The binder, a nanobody, covers a patch of a bacterial DUF1064 domain-containing protein made up of a strand near the C-terminus, one face of a helix and the neighbouring loops.

Target sequence: MRIRKGKARARRVPGTMNKTEQAYNEVLQTRLEAGELLSVKFEPMKLRLADRTFYEPDFLVVLSNGEMEFHEVKGRPGQGPGGWMDDARVKIKVAAKEYWEYHFVGVSKLPRDGGWKVERF

Starting nanobody: EVQLLESGGGLVQAGDSLRLSCAASGRTSDIYAMGWFRQAPGKEREFVAAILVGDGVTYYADSVKGRFTISRDNAKNTVYLQMNSLKPEDTAIYYCAATDYIYPDRVEQESRYNYWGQGTQVTVSS

In silico complex, binder last:
Amino acid sequence: MRIRKGKARARRVPGTMNKTEQAYNEVLQTRLEAGELLSVKFEPMKLRLADRTFYEPDFLVVLSNGEMEFHEVKGRPGQGPGGWMDDARVKIKVAAKEYWEYHFVGVSKLPRDGGWKVERF
Amino acid sequence: EVQLLESGGGLVQAGDSLRLSCAASGRTSDIYAMGWFRQAPGKEREFVAAILVGDGVTYYADSVKGRFTISRDNAKNTVYLQMNSLKPEDTAIYYCAATDYIYPDRVEQESRYNYWGQGTQVTVSS
Repeated sequence: MRIRKGKARARRVPGTMNKTEQAYNEVLQTRLEAGELLSVKFEPMKLRLADRTFYEPDFLVVLSNGEMEFHEVKGRPGQGPGGWMDDARVKIKVAAKEYWEYHFVGVSKLPRDGGWKVERF
Repeated sequence: EVQLLESGGGLVQAGDSLRLSCAASGRTSDIYAMGWFRQAPGKEREFVAAILVGDGVTYYADSVKGRFTISRDNAKNTVYLQMNSLKPEDTAIYYCAATDYIYPDRVEQESRYNYWGQGTQVTVSS
């Protein structure tokens, strides 16, 4: 039996941004050029949440004051209603508790305004 | 939702100082930026100052730069506007505003703020 439950067919190419992530990266690059950010890294690392359970944030953002934020872009492939997979929201909440030294931020682009709605975990 | 409550307005003389406060309550954890706008009689509401919540980066209108200072107390979810060397043209209703949206080059535009206080009157007599 092959695993055909969409998971194998939805595999991402590591290091490649989807269209929504590319759009958010443009926002981050604008902030970087303006001196508001010190660094932006796409898919910077996997965070261990439990034995054999990992979370890979979309971006690591270093603010001008040196604080570090992991930013997660809504609308990734396989996301459920509202642009978030059930396990993705759980993983972010667990990560925010376990890695309290960092900030965890979700961003979603709403079609009407061109802005990015912020949710902090 | 987020509720904003301004305080600290009043009547002062030109050259005086005044400090406005804006306390945020409700779902404040998602706020990206907070700021101050003002509206003088017969004029459109204009940007005064803003602060980004994450790293404290500040923006000022040219007309107040060097005289006004925006700051934030993260523990109290409160933003302050210290207004020094006040002039009669600073007379206005001052509004606190907040947004939970990121617009990288648009913190000065009032249309990007979705939470507003009721305003506090500042009157500067000559």

Structures and binding verdicts alike are computed, not measured. Residues are numbered sequentially along each chain, not by an antibody scheme. Each variant edits the current lead, the best nanobody so far, which at first is the starting design.

In this model, p.Leu52Ile/p.Asp100Glu appears to leave the binder far worse at binding. In the lead, CDR2 Leu52 rests against target Glu36, while CDR3 Asp100 forms a salt bridge with target Lys117 and a backbone hydrogen bond with target Val118. The variant has no reliable pose. Both edits preserve chemical character, so branching or reach may matter, but their effects cannot be separated.

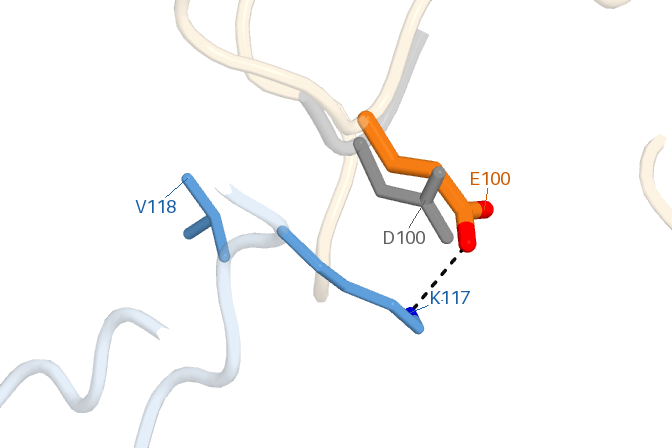
The p.Asp100Glu edit beside target Lys117 and Val118, with the old side chain gray, the new one orange and target residues blue. In every panel, a dashed line is a polar contact in that particular model; the text follows the consensus of the predictions, so the two can differ.

Relative to the current lead, p.Tyr101His/p.Tyr103Arg makes a much poorer predicted binder. In CDR3, Tyr101 lies against target Leu110, Gly115, Trp116 and Lys117, and Tyr103 covers target Asp113 through Gly115. More polar side chains may cover this surface badly, though the variant's placement is too uncertain to tell.

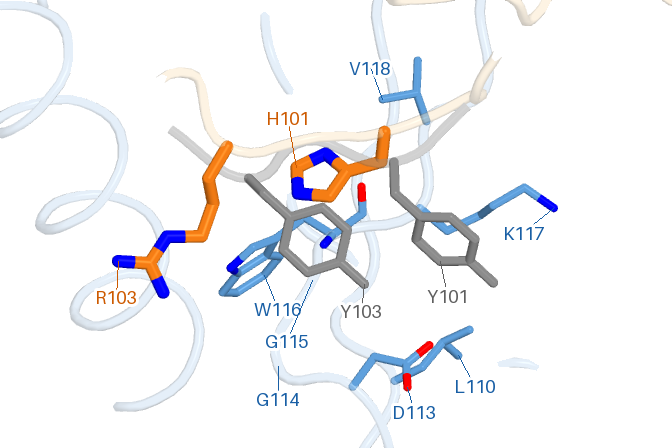
The p.Tyr101His/p.Tyr103Arg edits, overlaid on the earlier pose, with target Leu110 and Asp113 through Val118.

With p.Pro104Leu applied, predicted binding is sharply reduced. CDR3 Pro104 sits against Val27 on the target helix, and the leucine variant finds no dependable pose. Proline restricts the backbone, so it may hold the loop in shape.

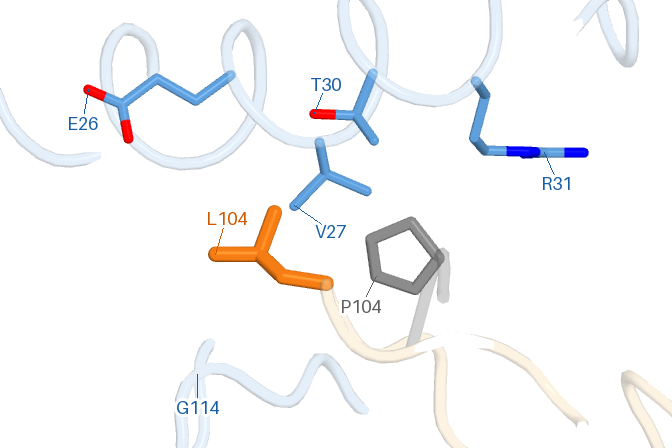
The p.Pro104Leu edit near target Val27, Thr30 and Arg31.

Carrying p.Asp30Arg/p.Ile31Trp, the binder forms a modelled interaction far weaker than the current lead's. CDR1 Asp30 contacts target Val118 and Glu119 and hydrogen-bonds to the backbone of target Arg120, a residue that binder Ile31 only grazes. Charge reversal or added bulk could be responsible, but the new contacts are unresolved.

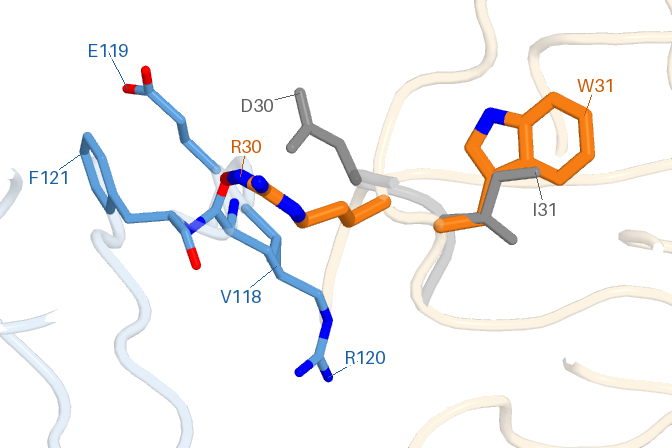
The p.Asp30Arg/p.Ile31Trp edits beside target Val118 through Phe121.

With the current lead as the baseline, p.Tyr59Phe/p.Ile102Val greatly lowers predicted affinity. CDR2 Tyr59 hydrogen-bonds to target Glu36, while CDR3 Ile102 pairs backbones with target Trp116 and leans on target Val118. The variant cannot be placed reliably. Phenylalanine lacks the hydrogen-bonding hydroxyl and valine offers less nonpolar surface, and either loss could matter.

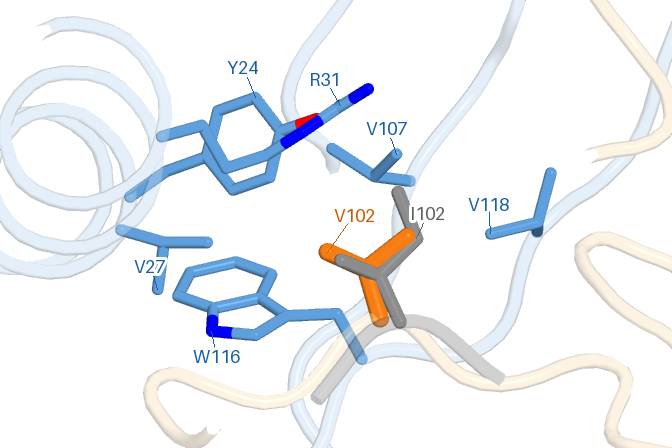
The p.Ile102Val edit among target Tyr24, Val27, Trp116 and Val118.

For p.Asp30Tyr/p.Tyr32His, the computed verdict is strongly detrimental. These CDR1 edits replace the aspartate that bonds to the target's Arg120 backbone and the ring that rests on target Arg31. No trustworthy pose emerges, and neither edit can be singled out.

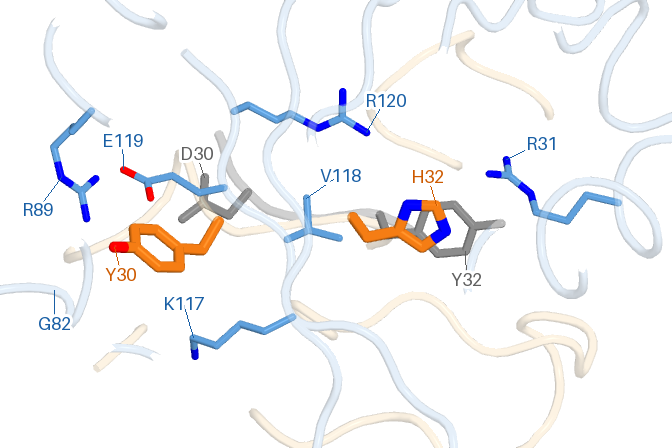
The p.Asp30Tyr/p.Tyr32His edits with target Arg31 and Lys117 through Arg120.

In this model, p.Asp30Phe/p.Asp55Leu appears to make binding much worse. In the lead, CDR2 Asp55 touches target Leu63 and Asn65 and hydrogen-bonds to target Ser64, while binder Asp30 bonds to the target backbone. Neither new side chain can form hydrogen bonds, which may explain why the variant has no clear binding position.

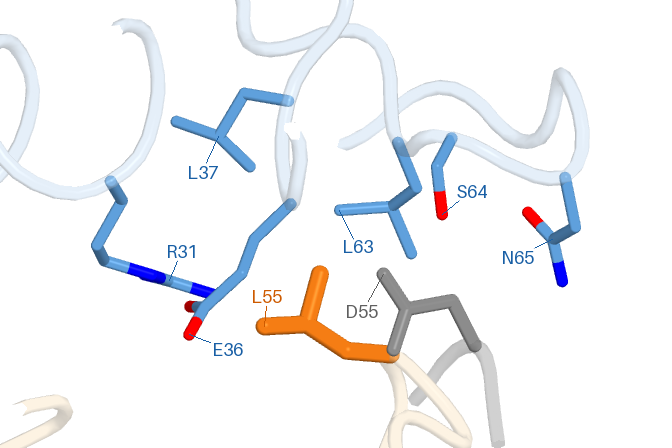
The p.Asp55Leu edit near target Leu63, Ser64 and Asn65.

Relative to the current lead, p.Tyr32Asn yields a far poorer predicted binder. Binder Tyr32 lies against target Arg31, whereas the asparagine's contacts cannot be determined. A small amide plausibly fails to replace the broad face that a ring offers to arginine.

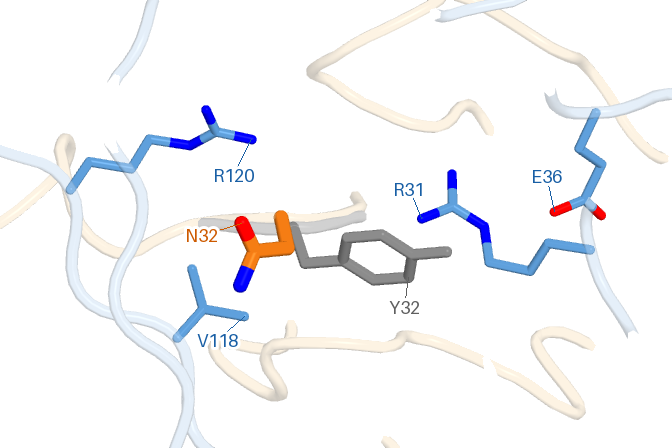
The p.Tyr32Asn edit, overlaid on the earlier pose, with target Arg31, Glu36, Val118 and Arg120.

With p.Ser29Arg applied, binding is predicted to be enhanced. CDR1 Ser29 hardly reaches target Arg120, but the new arginine lies against it. Both are positively charged, so the gain probably comes from the longer side chain's added contact. This variant becomes the current lead.

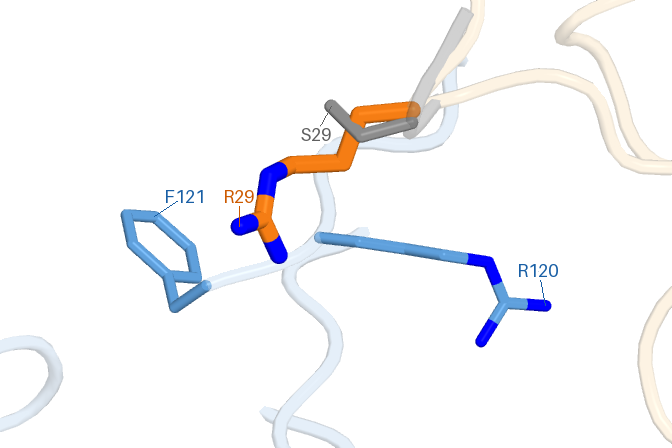
The p.Ser29Arg edit beside target Arg120 and Phe121.

Carrying p.Pro104Leu on this new background, the binder forms a weaker modelled interaction than the current lead. Leucine touches target Val27 just as proline does, so the contacts do not explain the drop. A role for proline in shaping CDR3 would fit both tests of this edit.

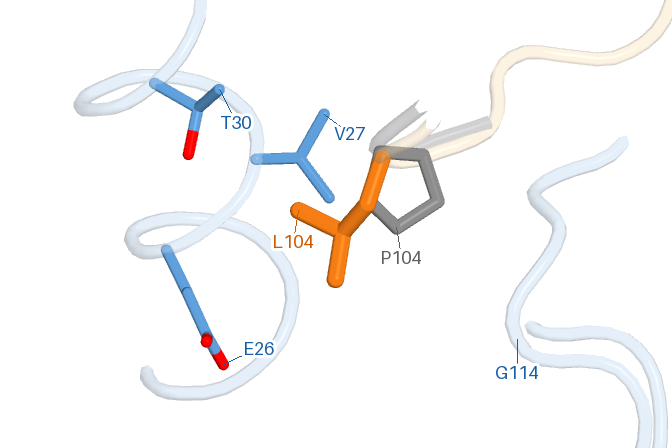
The p.Pro104Leu edit with target Glu26, Val27, Thr30 and Gly114.

Against the current lead, p.Tyr59Arg lowers predicted affinity. Binder Tyr59 both presses against target Glu36 and hydrogen-bonds to it, while arginine forms a salt bridge instead. Charge pairing apparently does not make up for the ring and its hydroxyl.

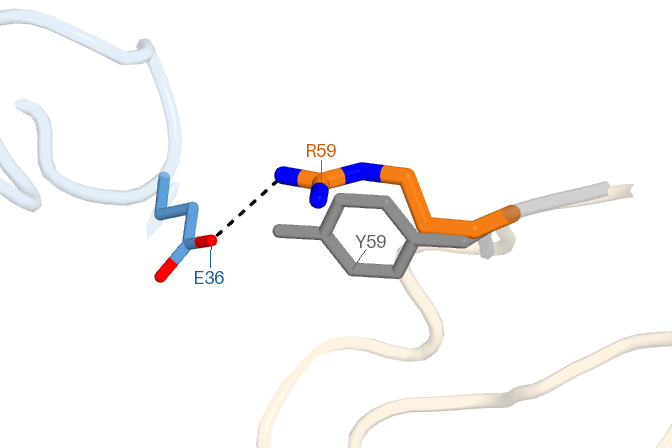
The p.Tyr59Arg edit beside target Glu36.

For p.Asp55Ser, the computed verdict is beneficial. Binder Asp55 touches target Leu63 and Asn65 and hydrogen-bonds to both the backbone and side chain of target Ser64. Serine keeps the Leu63 contact, gives up the Ser64 bonds and bonds to Asn65 through its own backbone. A smaller, uncharged residue may let CDR2 settle more comfortably against this target loop. The edit joins p.Ser29Arg in the current lead.

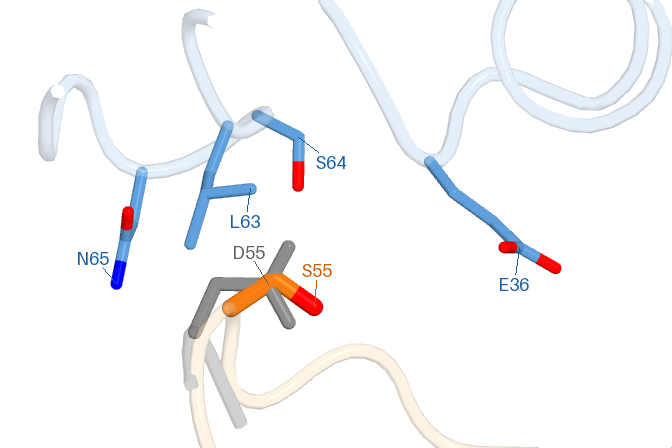
The p.Asp55Ser edit with target Glu36, Leu63, Ser64 and Asn65.

In this model, p.Tyr32Met appears to leave the binder worse at binding. Binder Tyr32 now only brushes target Arg31, Glu36 and Val118, and methionine makes similarly faint contact with target Arg31, Val118 and Arg120. Elsewhere, binder Tyr103 loses contact with target Gly114, suggesting that the ring at position 32 helps support CDR3.

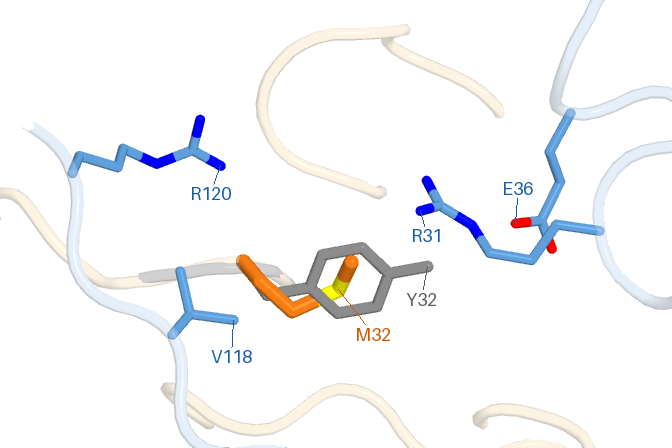
The p.Tyr32Met edit among target Arg31, Glu36, Val118 and Arg120.

Relative to the current lead, p.Tyr32His/p.Tyr101Val makes a better predicted binder. Binder His32 keeps a ring and light contact with target Arg31 and Val118, though no longer with Glu36. Binder Val101 retains the tyrosine's contacts with target Leu110, Trp116 and Lys117 and adds Gly115, which Tyr101 does not reach in this lead. Binder Arg29 loses a hydrogen bond to the target's Arg120 backbone. Compact valine may fit the strand more closely, but neither edit is tested alone. Both are carried forward.

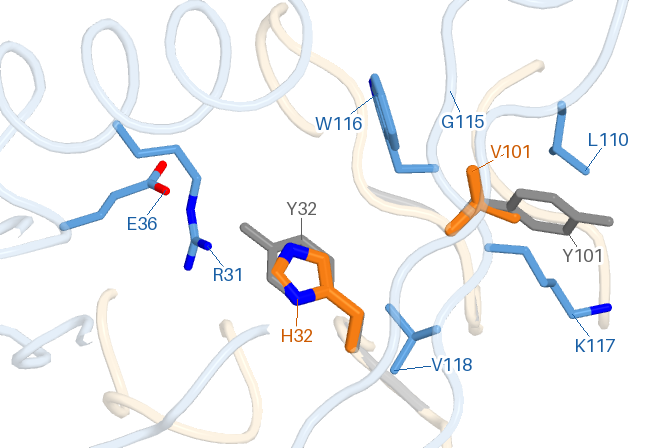
The p.Tyr32His/p.Tyr101Val edits with target Arg31, Leu110 and Gly115 through Val118.

With p.Asp100Arg/p.Tyr103Asn applied, binding is expected to be reduced. Binder Arg100 keeps the backbone bond to target Val118 but replaces the salt bridge with a like charge near target Lys117. Binder Asn103 touches only target Gly115, losing the tyrosine's hydrogen bond to Asp113 and its coverage of Asp113 and Gly114. Binder Val101 also loses contact with target Lys117. Repulsion and lost surface may both contribute.

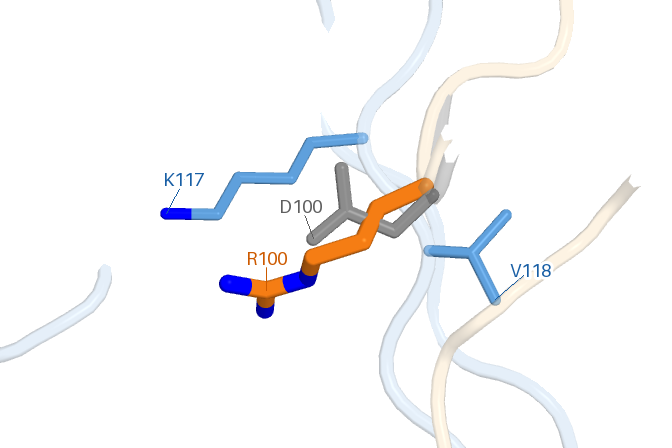
The p.Asp100Arg edit beside target Lys117 and Val118.

The best design overall carries p.Ser29Arg/p.Tyr32His/p.Asp55Ser/p.Tyr101Val. It is predicted to bind far better than the start, with a confidently modelled interface.

Final nanobody: EVQLLESGGGLVQAGDSLRLSCAASGRTRDIHAMGWFRQAPGKEREFVAAILVGSGVTYYADSVKGRFTISRDNAKNTVYLQMNSLKPEDTAIYYCAATDVIYPDRVEQESRYNYWGQGTQVTVSS

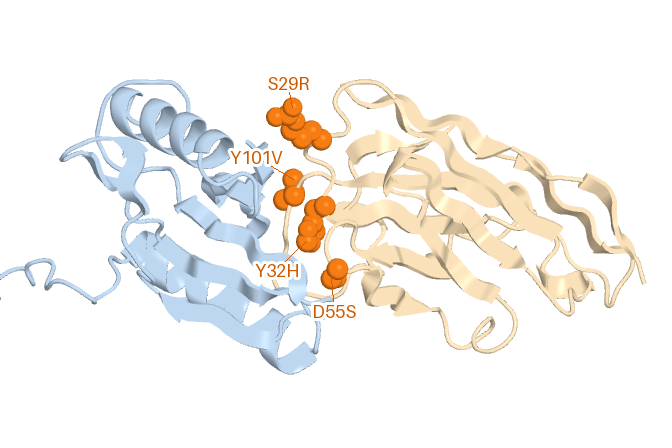
The whole final complex, with the target pale blue, the binder pale orange and side chains that differ from the start as orange spheres.

The predictions favor a binder whose CDR3 runs along the target's C-terminal strand, with binder Asp100 and Ile102 pairing backbones with target Val118 and Trp116. The preferred loop has a negative charge at 100 facing target Lys117, compact valine as an option at 101, isoleucine at 102, tyrosine at 103 reaching target Asp113, and proline at 104 against target Val27.

In CDR1, they favor a long arginine at 29 against target Arg120, aspartate at 30 bonding to that residue's backbone, and a ring at 32. In CDR2, they favor Leu52 and Tyr59 around target Glu36, and a small, neutral serine at 55 beside target Leu63 and Asn65.

Single edits argue against leucine at binder position 104, arginine at 59, and asparagine or methionine at 32. With less certainty, because the evidence comes from paired edits, the predictions also disfavor bulky residues at 30, a positive charge at 100 and loss of the tyrosine at 103.